An exposed helical surface poses an awkward chemical problem when oily side chains lie beside charged ones: a binder has to cover the first kind without stranding the second away from water. The site here was such a surface, on a LuxR C-terminal-related transcriptional regulator from Serratia, and the binder was a nanobody.

The target sequence: MDRDHIKITERERDVLICLSFGMDLSNVASFLDIHRKTASYYKNSIMKRLGFRKTALLLEWLRTESARELIYYN

The starting nanobody: QVQLVETGGGLVQTGGSLRLSCKASGRTSSLNSMGWFRQAPGKERDFVAKIVLEIGLTTYADSVKGRFTISRDNASNMVYLLMNNLKPEDTAVYYCAASRRVSLLNTALSRFDYWGQGTQVTVSS

The two are predicted to dock like this:
């Protein structure tokens, strides 16, 4: 999956940031003041577009410079 | 419900430094982020810097990146703006702002719910 060309929305970016700080979905939902279902929807949508089949793979990728560039410089 | 008071403004020479402070009081537990805006004479109020209080995530306007540093002390409900290598173009009234809304990277003026009275920073040649 060519992640350098994927565009993400503001809400998706916020979810990725929270996950990169080690939050679980309940904490993400509380922190962003959204329903847990909404947080789950954004996480699953991002994973599908980035090509991750498991949350653990997404979380590992979030530690990379590529993820930082997508989140902060896209 | 929340009051913001800025201190630390003043007159400084080009190339100099100043540190602005903002004290938040009242219902501060509702705040998600704090930041700084500035307004030069005849211009609109522009974003300078923002910090998300709980996690420390910072955002800067391009014009100040590398020269200004925003920081917080959550125990004292203080936010600071350290301004280095000041230029005449930095001359403005600086406003502390705070937001209850969670918008981690958005810096739009409309996202901020509370405002201080402003403090003047003047950078002379």
């Amino acid at each position: 999956m060519d992640r350098d060309h994927i565009k993400i929305t503001e809400r998706e970016r916020d979810v990725l940031i929270c996950l990169s700080f080690g939050m679980d979905l309940s904490n993400v939902a509380s922190f962003l003041d959204i329903h847990r279902k909404t947080a789950s929807y954004y996480k699953n949508s991002i994973m599908k577009r980035l090509g991750f089949r498991k949350t653990a793979l997404l979380l590992e990728w979030l530690r990379t410079e590529s993820a930082r560039e997508l989140i902060y410089y896209n | 419900q929340v009051q913001l008071v800025e201190t630390g403004g003043g007159l400084v020479q080009t190339g100099g430094s100043l540190r602005l402070s903002c004290k938040a009081s009242g219902r501060t537990s509702s705040l998600n982020s704090m930041g700084w805006f500035r307004q030069a004479p005849g211009k609109e109020r522009d974003f300078v810097a923002k910090i998300v209080l709980e996690i420390g995530l910072t955002t800067y306007a391009d014009s100040v990146k590398g020269r200004f540093t925003i920081s917080r002390d959550n125990a004292s409900n203080m936010v600071y703006l350290l301004m280095n290598n000041l230029k005449p173009e930095d001359t403005a009234v600086y406003y502390c702002a705070a937001s209850r809304r969670v918008s981690l990277l958005n810096t739009a003026l409309s996202r901020f719910d509370y405002w201080g009275q402003g403090t003047q920073v003047t950078v002379s040649s």

All structures and outcomes below came from computation, and none from an assay.

At the start, the nanobody's CDR2 loop lay against the target's I17, F21, F31 and Y72. Its CDR3 loop shared that hydrophobic patch and reached the target's charged E10, R13 and D14.

The first trial was V102T, at a CDR3 valine resting on target L32. The variant was predicted to bind more avidly than the start and became the running best. Threonine kept that contact and added hydrogen bonds to target R11 and the L32 backbone, probably benefiting from a hydroxyl on a valine-sized frame.

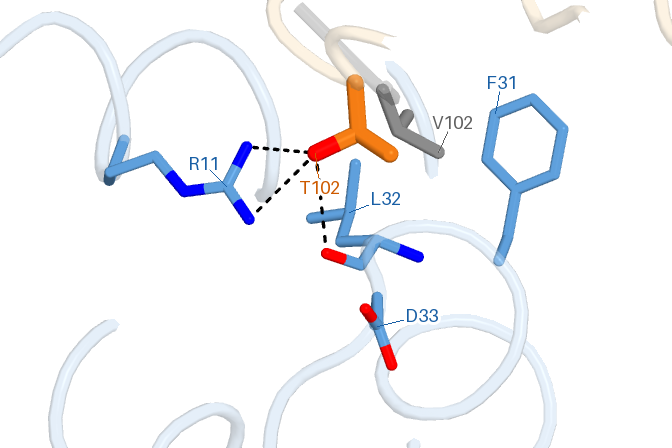
V102T beside target R11, F31, L32 and D33, with the old side chain gray, the new one orange and the target's residues blue. These views use one predicted model apiece and draw its polar contacts as dashes; the description keeps to bonds found in a majority of the models.

T102L replaced that hydrogen-bonding threonine with leucine. The computed verdict was strongly detrimental. Leucine lay against target L32 and D33 and made a backbone hydrogen bond to R11, which apparently could not repay the loss of the hydroxyl.

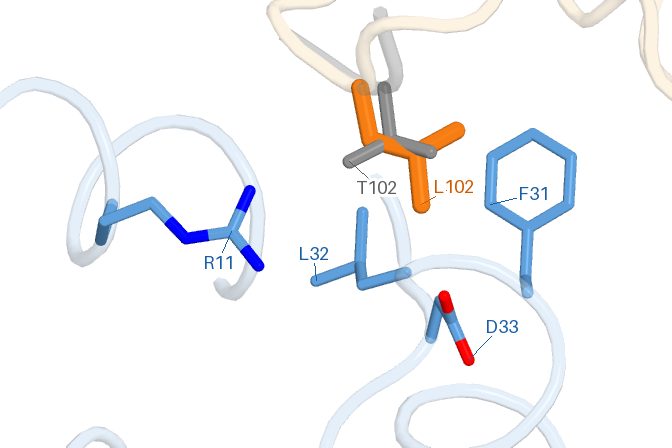
T102L with target R11, F31, L32 and D33.

L57I altered a CDR2 leucine touching target I17 and Y72. Compared with the running best, it showed a loss of predicted affinity. Isoleucine met target F21 instead, suggesting that its earlier branch point steered it away from useful partners.

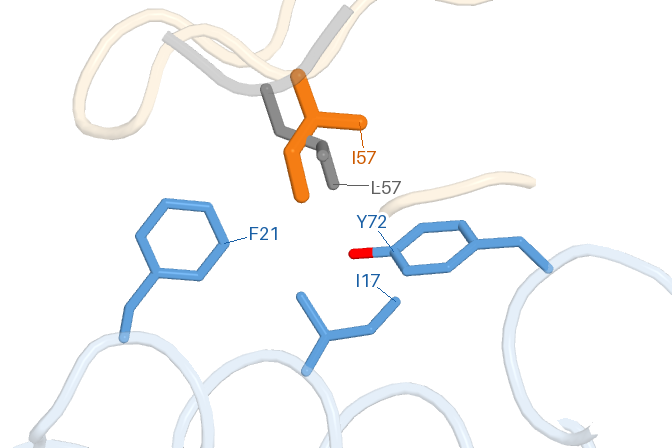
L57I with target I17, F21 and Y72.

I55L made the opposite swap nearby, where isoleucine sat against target F21 and F31. The predicted outcome was a gain of affinity, and the edit was kept. Leucine touched the same two rings, so the contacts alone did not explain the gain.

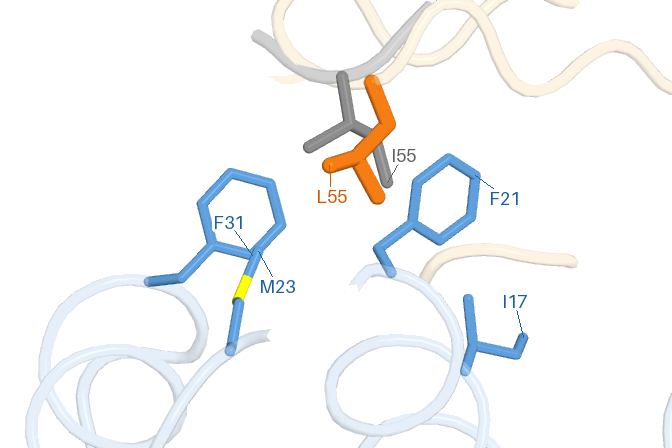
I55L with target I17, F21, M23 and F31.

T102F put a ring in place of the threonine bonded to target R11 and L32. This variant was expected to bind far less avidly than the running best. Phenylalanine spread across target F31, L32 and D33 but formed neither hydrogen bond, again suggesting that bulk was a poor substitute.

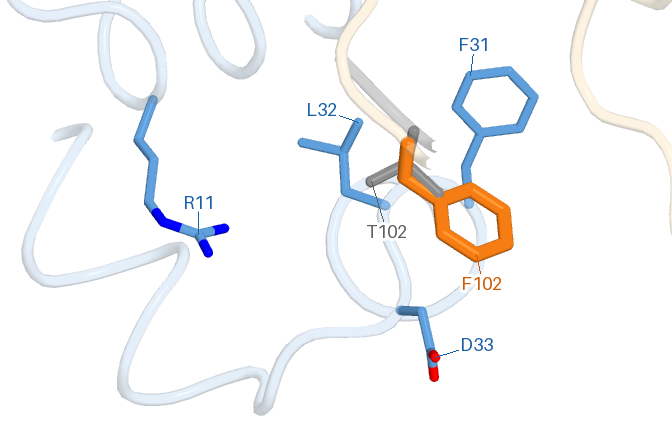
T102F with target R11, F31, L32 and D33.

N32F changed a CDR1 asparagine that only grazed target F31. The computed verdict was beneficial, and the edit carried forward. The new ring settled against F31, plausibly covering more oily surface. Elsewhere, binder L55 reached target M23, and binder T102 added a backbone hydrogen bond to target R11.

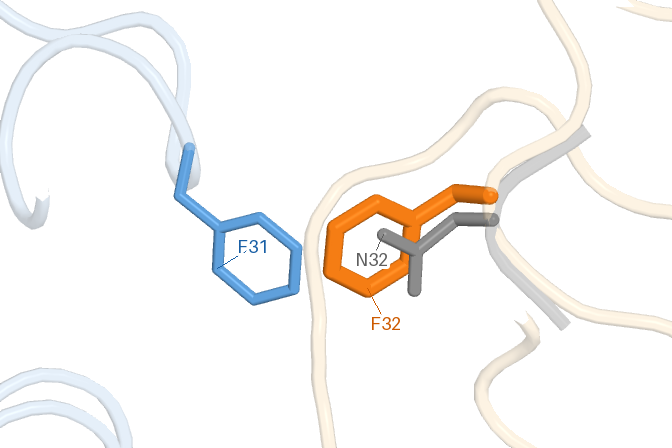
N32F with target F31.

L55F enlarged the CDR2 leucine now touching target F21, M23 and F31. Against the running best, predicted affinity fell sharply. Phenylalanine retained all three partners and added target C18, so lost contacts were not the explanation; the rigid ring may have fitted poorly.

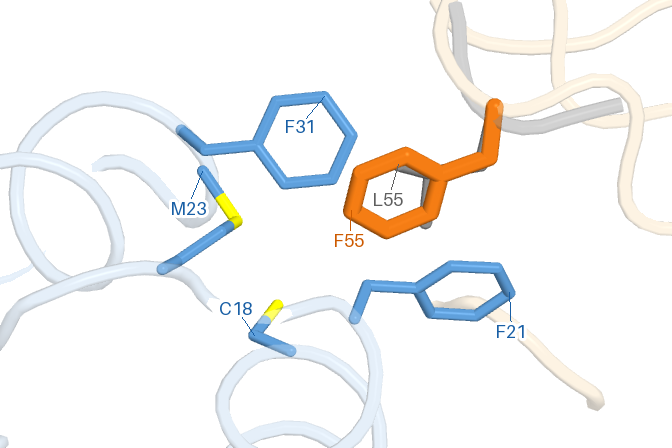
L55F with target C18, F21, M23 and F31.

T102Q+L104T+L105I+R111Y reworked CDR3. Binder T102 had bonded to target R11 and L32, the two leucines had covered target R13, D14, I17 and Y72, and binder R111 had paired with target E10. The prediction was a large loss of affinity. The variant could not be placed reliably on the target, leaving its contacts unknown and no single edit to blame.

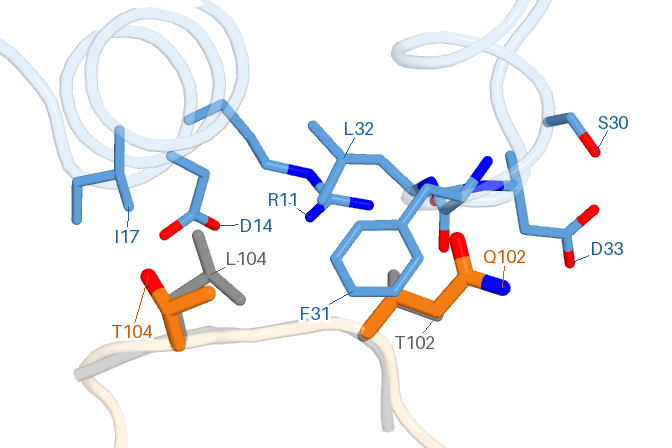
T102Q and L104T, laid onto the earlier design's pose, with target R11, D14, I17, S30, F31, L32 and D33.

L57M revisited the CDR2 leucine that by now leaned only on target Y72. The variant was predicted to bind less avidly than the running best. Methionine merely brushed target I17, F21 and Y72, although binder S103 gained a hydrogen bond to target E10. As with isoleucine, weaker contact with Y72 was a plausible cause.

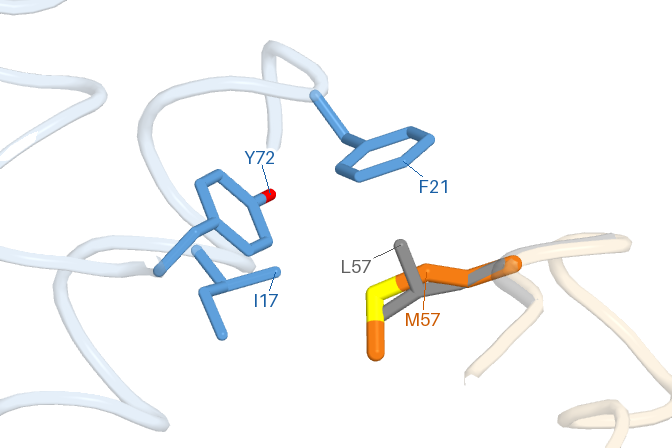
L57M with target I17, F21 and Y72.

L55I+T102R+S103T+L105I spanned two loops. The old leucines touched target F21, M23 and F31 from position 55, and R13, I17 and Y72 from 105. Binder T102 bonded to target R11 and L32, while S103 skimmed target E10, R11 and D14. The computed verdict was detrimental. The isoleucines let go of M23 and I17, arginine traded the hydroxyl's bonds for one to the target F31 backbone, and T103 stayed peripheral. Binder L57 gained contacts, but binder R111 lost its salt bridge. Any of these losses could have contributed.

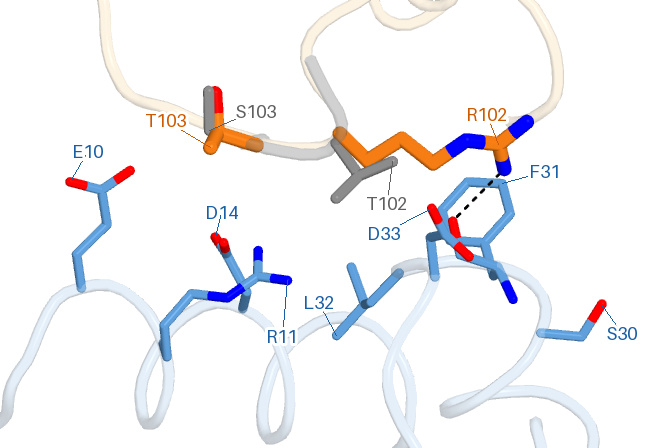
T102R and S103T with target E10, R11, D14, S30, F31, L32 and D33.

T102N exchanged the hydroxyl bonded to target R11 and L32 for an amide. Relative to the running best, modelled affinity dropped. Asparagine kept the backbone bond to R11 but otherwise bonded to the target F31 backbone. Polarity alone seemed insufficient without threonine's geometry.

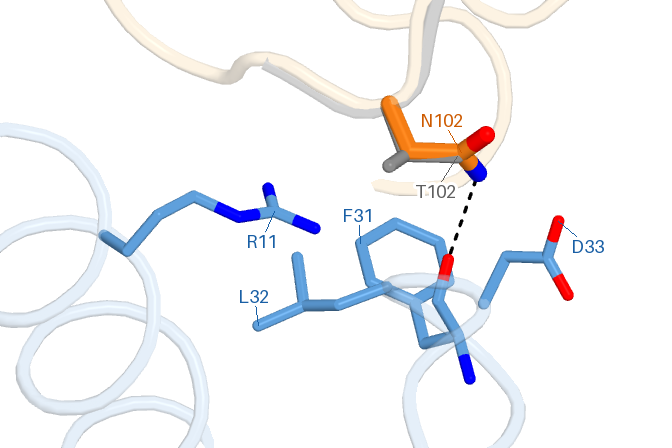
T102N with target R11, F31, L32 and D33.

S103K lengthened the CDR3 serine at the fringe of target E10, R11 and D14. The predicted outcome was essentially unchanged affinity, and the running best stayed. Lysine formed a salt bridge with E10 while binder R111 lost its own, so one bridge probably just replaced another. It also lay against target R11, bringing like charges close.

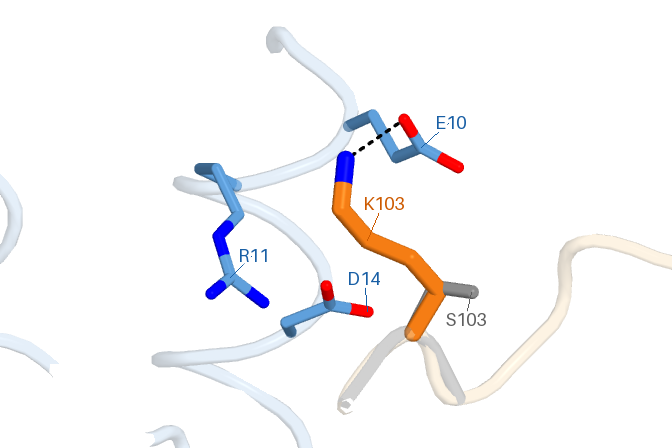
S103K with target E10, R11 and D14.

S103K+L104I+L109E+R111L combined that edit with three more in CDR3. Binder L104 had touched target D14 and I17, L109 had no lasting target contact, and R111 had paired with target E10. The variant was expected to bind more avidly, and all four edits were kept. Lysine took over the E10 bridge, I104 retained leucine's contacts and added target L32, and binder L55 lost target M23. Neither E109 nor L111 steadily engaged the target. Since S103K alone was neutral, the gain presumably needed at least one of its companions.

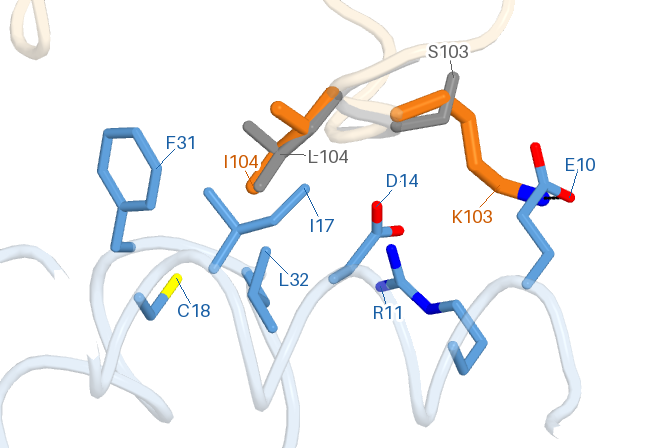
L104I and S103K with target E10, R11, D14, I17, C18, F31 and L32.

F32M replaced the CDR1 ring resting on target F31. The computed verdict was detrimental. Methionine still reached F31, as binder I104 now did too, while binder L57 lost target F21. A flat ring may have suited F31 better than a flexible chain.

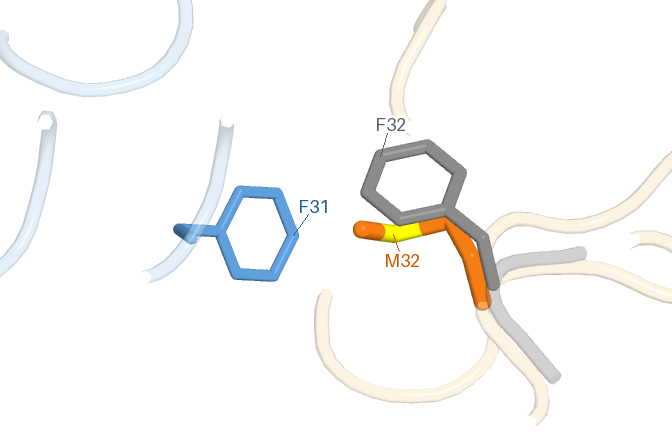
F32M with target F31.

L105F enlarged the CDR3 leucine lying against target R13, I17 and Y72. Compared with the running best, it lost predicted affinity. Phenylalanine kept those partners and added target I71, so the contacts offered no clear cause, though crowding was possible.

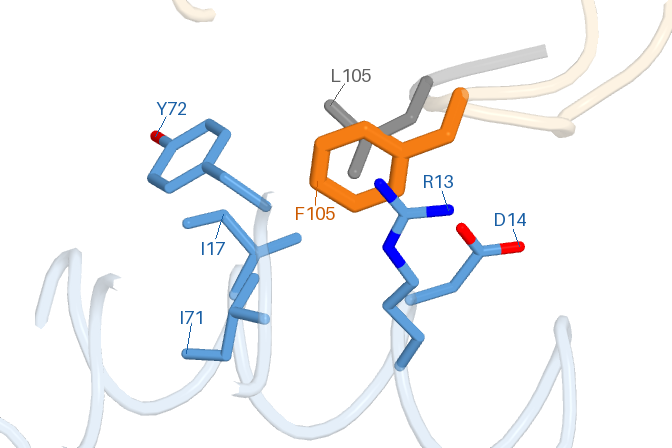
L105F with target R13, D14, I17, I71 and Y72.

L105Y put tyrosine in the same leucine's place among target R13, I17 and Y72. The prediction was a large loss of affinity. The residue kept R13 and made a backbone hydrogen bond to target D14 but left I17 and Y72, and binder T102 lost a bond to target R11. A bulky ring with a polar tip was probably hard to seat on this oily patch.

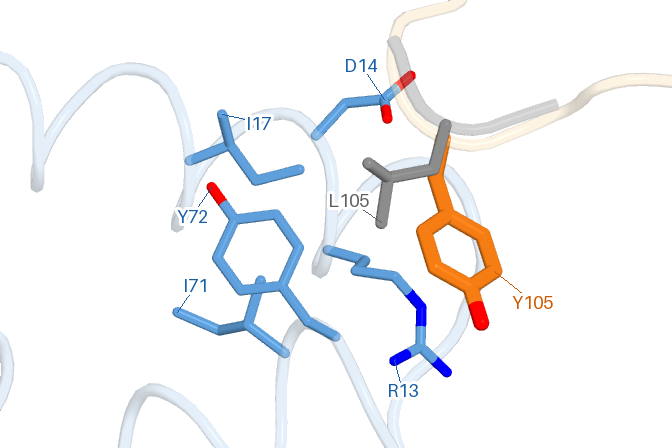
L105Y with target R13, D14, I17, I71 and Y72.

E54R+T102V+K103S+I104L reversed the charge of a CDR2 glutamate touching target F31 and restored three starting residues where CDR3 met target E10, R11, D14, I17 and L32. The variant was predicted to bind far less avidly than the running best. Arginine still touched F31, but position 102 lost its hydrogen bonds, 104 lost its backbone bond to D14, and the salt bridge at 103 became a hydrogen bond. Binder N106 also released E10. The thinner polar network was a likely cause, though no edit was isolated.

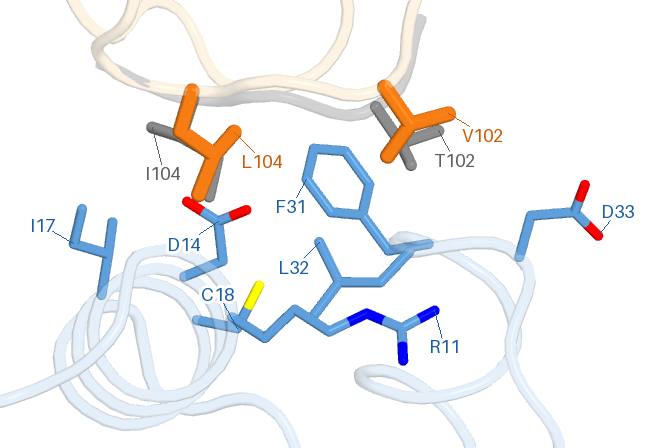
I104L and T102V with target R11, D14, I17, C18, F31, L32 and D33.

The overall best design carried N32F+I55L+V102T+S103K+L104I+L109E+R111L. It had a confidently modelled interface and was predicted to bind far better than the start.

Its sequence: QVQLVETGGGLVQTGGSLRLSCKASGRTSSLFSMGWFRQAPGKERDFVAKIVLELGLTTYADSVKGRFTISRDNASNMVYLLMNNLKPEDTAVYYCAASRRTKILNTAESLFDYWGQGTQVTVSS

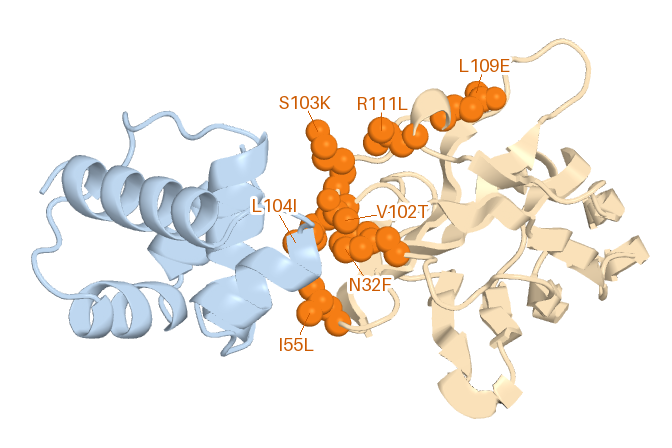
The final complex, with the target pale blue, the binder pale orange and side chains that differ from the start as orange spheres.

On the target's hydrophobic patch, the predictions favored closely matched shapes: phenylalanine at binder position 32 against F31, and leucines at 55 against F21 and F31, at 57 against F21 and Y72, and at 105 against R13, I17 and Y72. Along the target's charged edge, they favored threonine at 102, bonding to R11 and the L32 backbone. Lysine at 103 and asparagine at 106 engaged target E10, and isoleucine at 104 covered target D14, I17 and L32, though the lysine and isoleucine were favored only as part of a group.

The predictions argued against aromatic rings at 55 or 105, methionine at 32 or 57, isoleucine at 57, and every alternative tried at 102. Touching more of this target was often no help: the favored side chains were those that appeared to fit its shape and reach its polar groups precisely.